# A nanobody against the LysR-family regulator CbI

The target was CbI, a bacterial LysR-family regulator of the alkanesulfonate utilization operon, possibly just one domain of it: MNFQQLKIIREAARQDYNLTEVANMLYTSQSGVSRHIRELEEELGIEIFIRRGKRLLGMTEPGKALLSIAERILNEAQ

The starting binder was a nanobody of 113 residues: QVQLQESGGGLVQAGGSLRLSCAASGNTSIIKYEGWYRQAPGKEREFVAAIILGRIEIYADSVKGRFTISRDNAKNTVYLQMNSLKPEDTAVYYCASNKLRYWGQGTQVTVSS

Residues are numbered sequentially along each chain, not by an antibody scheme. All structures and binding outcomes here came from a model, and none was measured.

The site spanned two target helices and an adjoining loop. One helix ended in Glu41, Glu42, Glu43 and Leu44, and the loop continued through Gly45, Ile46 and Glu47. The other helix presented Glu61, Pro62, Ala65, Leu66 and Ile69, with Met1 nearby. The nanobody's CDR1 and CDR3 met the loop, CDR2 reached both helices, and framework Phe47 lay against the target's Glu61.

Each design carried one binder mutation and was compared with the working design, the best found up to that point.

## CDR2 and the target helices

Mutating Ile56 to Met left predicted binding about where it was. The isoleucine only grazed the target's Ile69, whereas the longer methionine settled against it. That fuller hydrophobic contact brought no clear benefit, and Ile56 stayed.

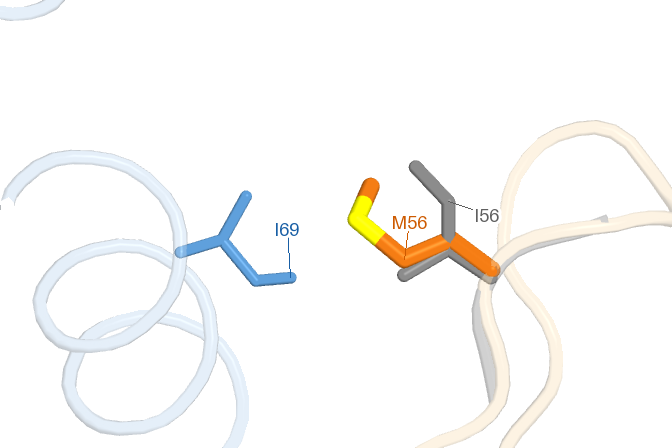
Ile56 to Met beside the target's Ile69, with the old side chain in gray, the new one in orange and target residues in blue. Here and below, any dashes link polar atoms that lie close in one sampled model; the text counts only contacts that most of the models share.

Ile52 to Val gave a poorer predicted binder. Isoleucine touched both Leu44 and Ile46 of the target, while valine, a carbon shorter, kept only Leu44. The binder's Lys32 also came away from the target's Gly45, so the cost may have involved more than the shortened side chain. The mutation was dropped.

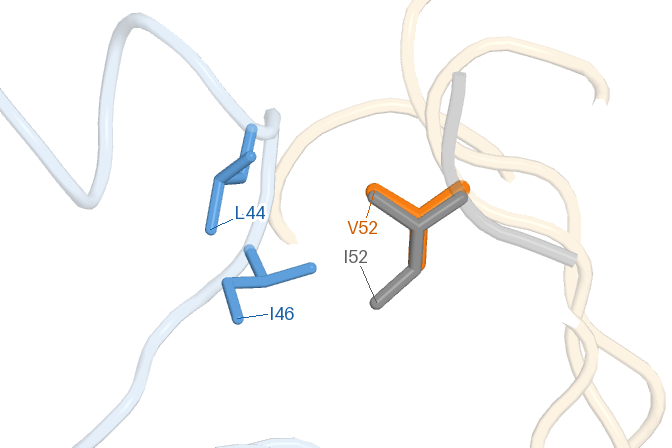
Ile52 to Val, with the target's Leu44 and Ile46.

Ile58 to Leu was expected to help, and it became the working design. Both isomers lay on the target's Pro62 and Ala65, but leucine, which branches one carbon farther from the backbone, also reached Leu66. That probably gave a closer fit to this nonpolar helix face. Elsewhere, the binder's Phe47 gained contact with Pro62, while its Tyr33 left Pro62 and its Leu53 left the target's Leu44.

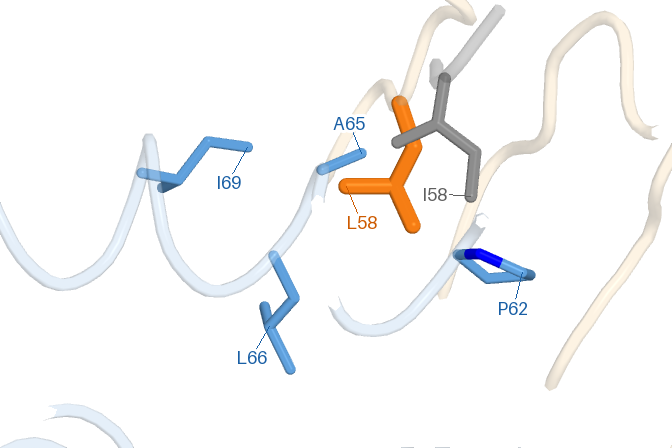
Ile58 to Leu, with the target's Pro62, Ala65, Leu66 and Ile69.

With Gly54 to Tyr, the design was a poorer predicted binder and was set aside. Neither residue made lasting contact with the target. The binder's Leu53 recovered the target's Leu44, but Lys32 lost its contact with Gly45 and Ile52 its contact with Ile46. Glycine allows backbone angles that other residues resist, so replacing it may have disturbed CDR2.

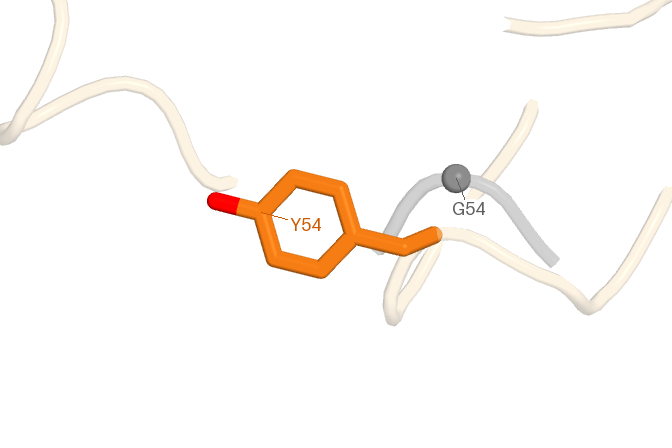
Gly54 to Tyr, with no target residue near enough to be drawn.

## CDR1 and CDR2 on either side of Ile46

Lys32 to Tyr, in CDR1, was expected to hurt badly. In the working design, the lysine gave a hydrogen bond to the backbone of the target's Glu42 and rested on Gly45. The tyrosine variant could not be placed reliably, so its contacts were unknown. A flexible, positive side chain plausibly suited this acidic helix end better than a rigid ring, and Lys32 was kept.

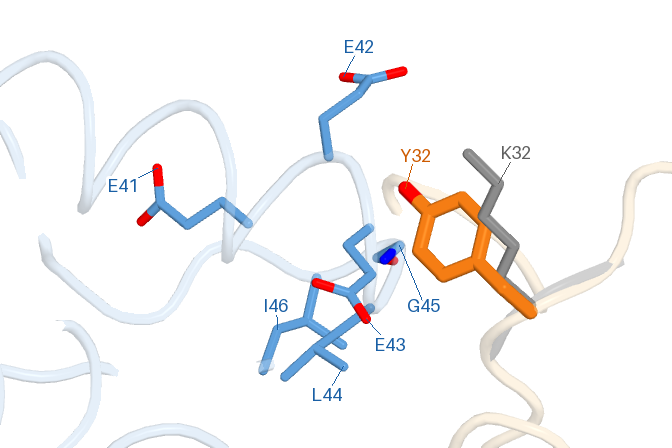
Lys32 to Tyr, laid onto the earlier design's pose, with the target's Glu41 through Ile46.

Leu58 to Gln produced a far poorer predicted binder. Leucine had covered the target's Pro62, Ala65 and Leu66, and with glutamine the model found no convincing arrangement of the complex. An amide there would probably give up water without finding hydrogen-bonding partners. Leu58 remained.

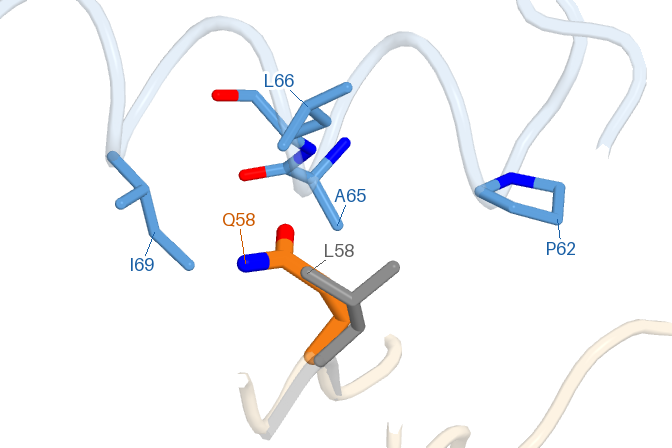
Leu58 to Gln, laid onto the earlier design's pose, with the target's Pro62, Ala65, Leu66 and Ile69.

Changing Tyr33 to Met made a better predicted binder, which took over as the working design. Both residues lay against the target's Gly45 and Ile46, so the contacts alone did not explain the gain. A flexible, nonpolar methionine may have followed the loop's surface more easily than the flat tyrosine ring.

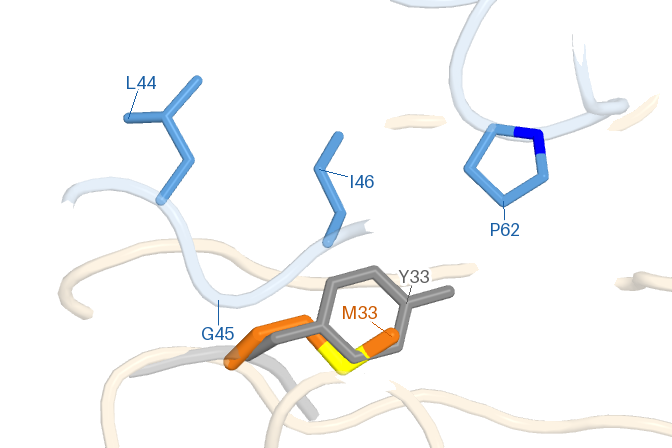
Tyr33 to Met, with the target's Leu44, Gly45, Ile46 and Pro62.

## CDR2 over Leu44, Ile46 and the Pro62 helix

Ile56 to Leu made no appreciable difference to predicted binding and was not adopted. Isoleucine now brushed the target's Met1 and Ile69, while leucine sat more firmly on Ile69 alone. As with methionine, more contact at this edge did not seem to matter.

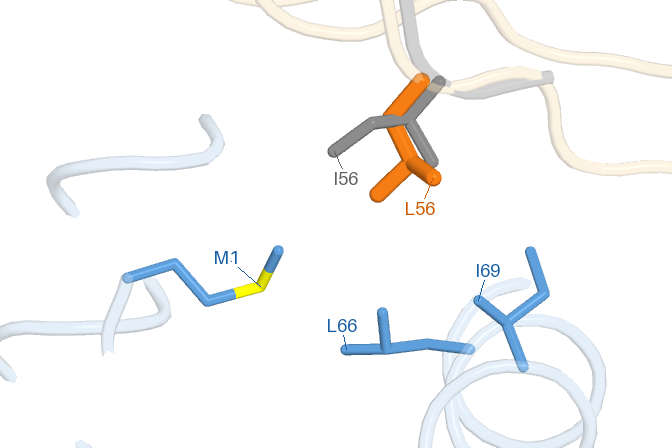
Ile56 to Leu, with the target's Met1, Leu66 and Ile69.

Trimming Ile52 to Ala was expected neither to help nor to hurt much, and the working design stood. Alanine kept the target's Leu44 and lost Ile46, just as valine had, so losing Ile46 could not by itself explain valine's result. This time the binder's Leu53 gained the target's Glu43 and Leu44, while Leu58 slipped off Pro62. That rearrangement may have compensated, though the background had also changed since valine was tried.

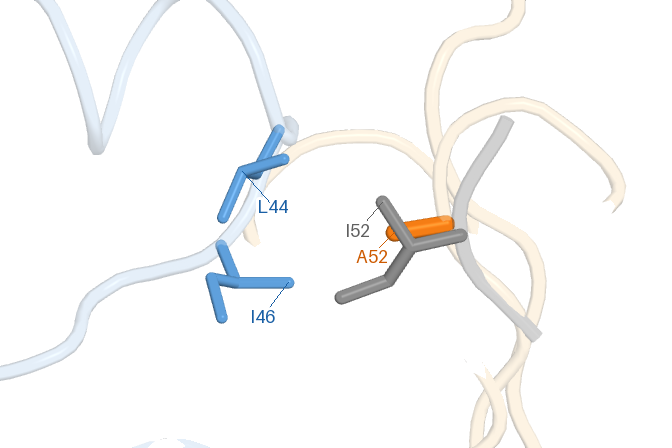
Ile52 to Ala, with the target's Leu44 and Ile46.

Reverting Leu58 to Ile was expected to hurt. Isoleucine held the target's Pro62 and Ala65 but no longer reached Leu66, and the return of the binder's Leu53 to the target's Leu44 did not make up for it. The preference for leucine thus held with Met33 present, and Leu58 stayed.

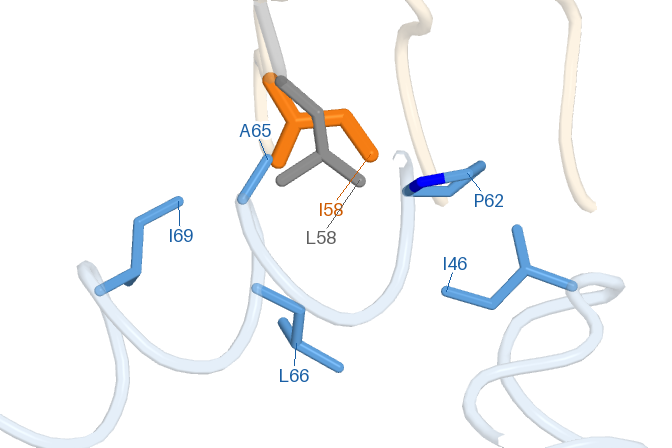
Leu58 to Ile, with the target's Ile46, Pro62, Ala65, Leu66 and Ile69.

Ile52 to Leu yielded a better predicted binder and was carried forward alongside Met33 and Leu58. Leucine touched the same target residues as isoleucine, Leu44 and Ile46, and the neighboring Leu53 regained Leu44. That regained contact had also appeared in designs that did not improve, so leucine's own shape was the likelier explanation.

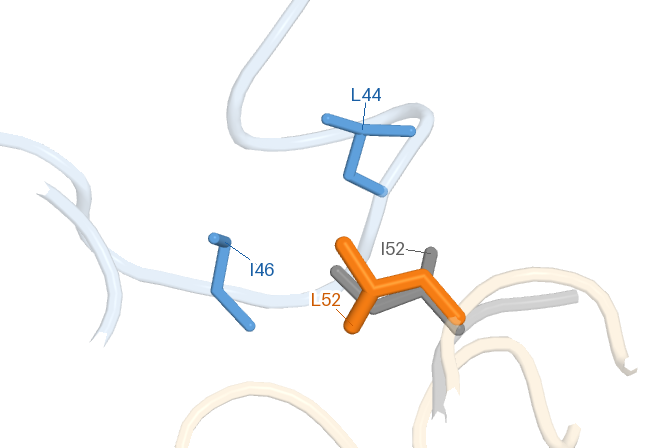
Ile52 to Leu, with the target's Leu44 and Ile46.

Leu58 to Phe was expected to hurt severely and was discarded. Leucine's contacts with the target's Pro62, Ala65 and Leu66 gave way to a complex too uncertain to interpret. Phenylalanine is also hydrophobic, but its ring may have been too bulky for the space against the helix.

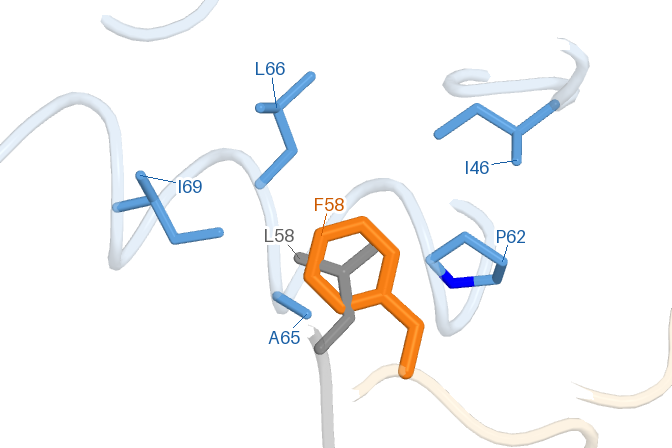
Leu58 to Phe, with the target's Ile46, Pro62, Ala65, Leu66 and Ile69.

A much poorer predicted binder came from Leu52 to Arg, so Leu52 stayed. Leucine had bridged the target's Leu44 and Ile46, whereas the arginine variant had no dependable binding mode. Despite the glutamates nearby, this position faced nonpolar side chains, where a long, charged residue would probably be costly to bury.

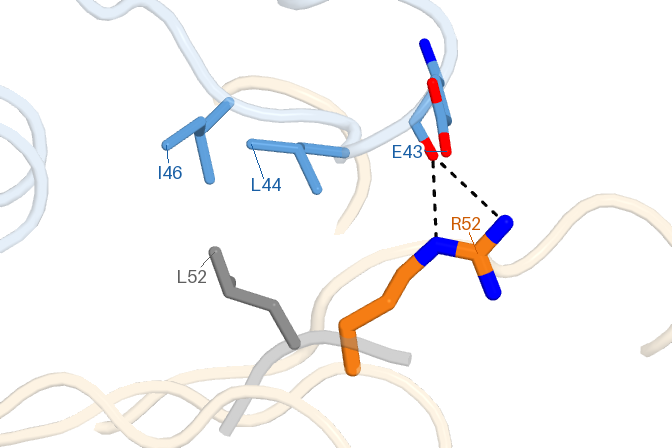
Leu52 to Arg, with the target's Glu43, Leu44 and Ile46.

Leu58 to Met was also a far poorer predicted binder and was not kept. The model could not confidently dock it, leaving nothing to compare with leucine's hold on the target's Pro62, Ala65 and Leu66. Methionine is nonpolar and close to leucine in volume, which suggested that this position depended on branched shape as well as hydrophobicity.

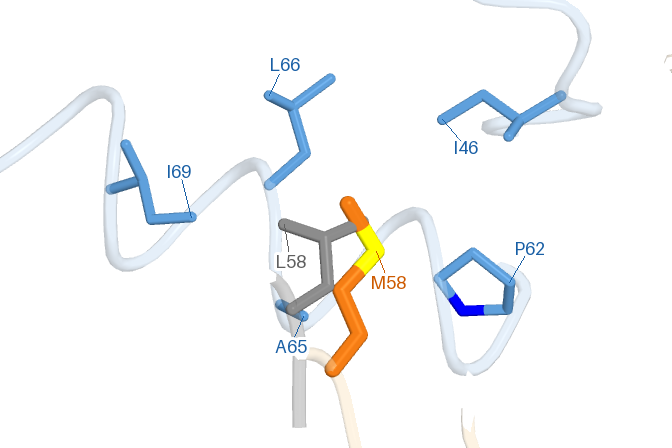
Leu58 to Met, with the target's Ile46, Pro62, Ala65, Leu66 and Ile69.

Enlarging Leu52 to Phe was expected to hurt greatly, and the working design was unchanged. Where leucine had fitted against the target's Leu44 and Ile46, phenylalanine gave no trustworthy placement. Together with arginine, this pointed to a size limit, since the smaller residues had cost less or made little difference.

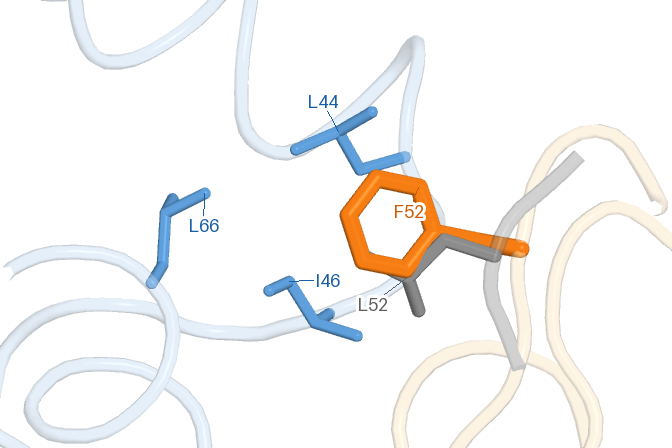
Leu52 to Phe, with the target's Leu44, Ile46 and Leu66.

## CDR3, CDR2 and the acidic rim

Lys99 to Arg, in CDR3, gave an essentially equivalent predicted binder, and lysine was retained. The lysine lay along the target's Glu41, Gly45, Ile46 and Glu47, formed salt bridges with Glu42 and Glu47, and made a backbone-to-backbone hydrogen bond with Gly45. Arginine preserved those bonds and added a salt bridge to Glu41, while the binder's Lys32 gained one to Glu42. Exposed ion pairs compete with water, which may be why the extra ones added so little.

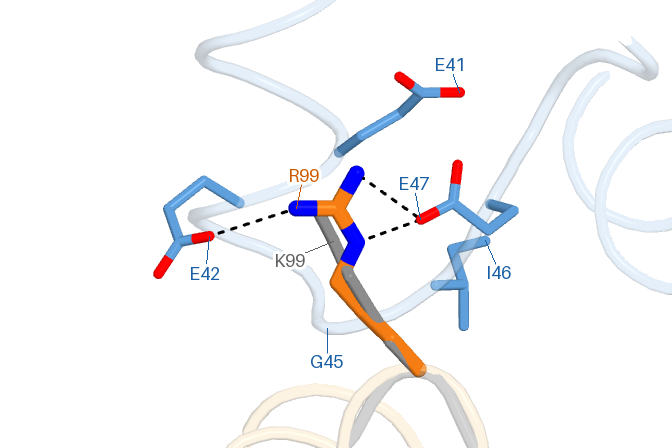
Lys99 to Arg, with the target's Glu41, Glu42, Gly45, Ile46 and Glu47.

Predicted binding hardly moved with Asn98 to Thr, and Asn98 stayed. Both small polar residues only skimmed the target's Gly45, so the exchange left the interface much the same.

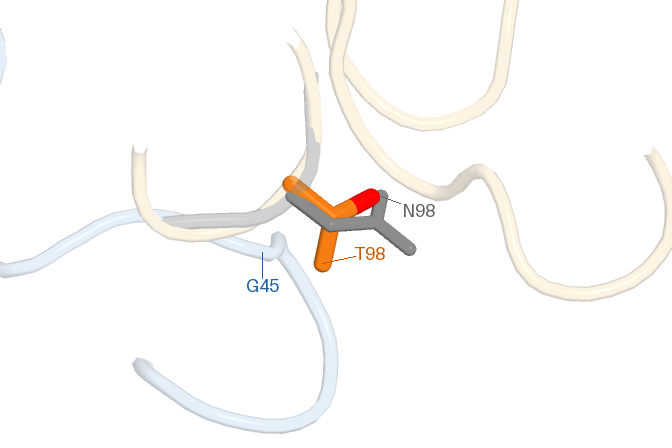
Asn98 to Thr, with the target's Gly45.

Back in CDR2, Leu53 to Phe was expected to do substantial harm and was rejected. Leucine rested on the target's Leu44, and phenylalanine kept that contact while extending to Glu43. The contacts did not account for so large a loss, although a bulky nonpolar ring may have been a poor neighbor for the glutamate.

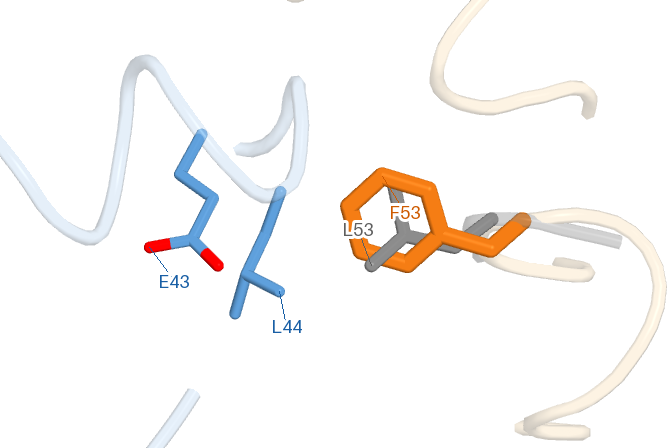
Leu53 to Phe, with the target's Glu43 and Leu44.

Asn98 to Leu made a poorer predicted binder and was not taken up. Like asparagine, leucine made only glancing contact with the target's Gly45, but the adjacent Lys99 lost its contact with Glu41. Since threonine had been tolerated, a larger, nonpolar side chain may have unsettled CDR3.

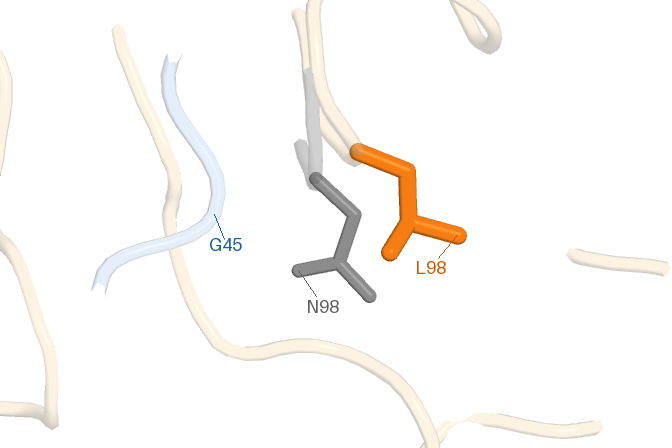
Asn98 to Leu, with the target's Gly45.

## The complex as a whole

The best design combined Tyr33 to Met, Ile52 to Leu and Ile58 to Leu. It was a far better predicted binder than the starting nanobody, with a confidently modelled interface.

Its sequence: QVQLQESGGGLVQAGGSLRLSCAASGNTSIIKMEGWYRQAPGKEREFVAAILLGRIELYADSVKGRFTISRDNAKNTVYLQMNSLKPEDTAVYYCASNKLRYWGQGTQVTVSS

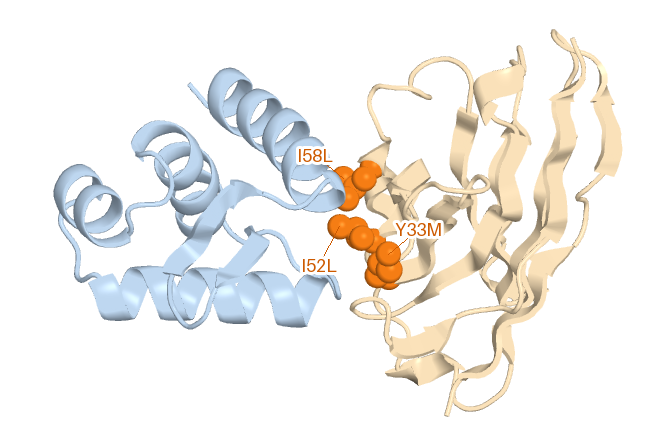
The final complex, with the target in pale blue, the binder in pale orange and the side chains that differ from the start as orange spheres.

## What this target wanted from a binder

The predictions favored closely fitted aliphatic side chains on the target's nonpolar patch. The binder's Leu58 covered Pro62, Ala65 and Leu66, Leu52 spanned Leu44 and Ile46, and Met33 lay over Gly45 and Ile46. In support, Leu53 met the target's Leu44, and Phe47, which was never varied, met Glu61 and Pro62.

At the acidic rim, they favored keeping the positive residues. Lysine or arginine served at binder position 99, pairing with the target's Glu42 and Glu47 while its backbone bonded to Gly45. Lysine was much preferred to tyrosine at position 32, although it was not among the final model's main contacts. Position 56 accepted each aliphatic residue tried, and position 98 did best with a small polar one.

The predictions argued against aromatic replacements at binder positions 32, 52, 53, 54 and 58, against arginine or valine at 52, and against leucine at 98. Position 58 was the most exacting, as isoleucine, methionine and glutamine all fell short of leucine too. Across the interface, a side chain's fit appeared to matter more than how many target residues it touched.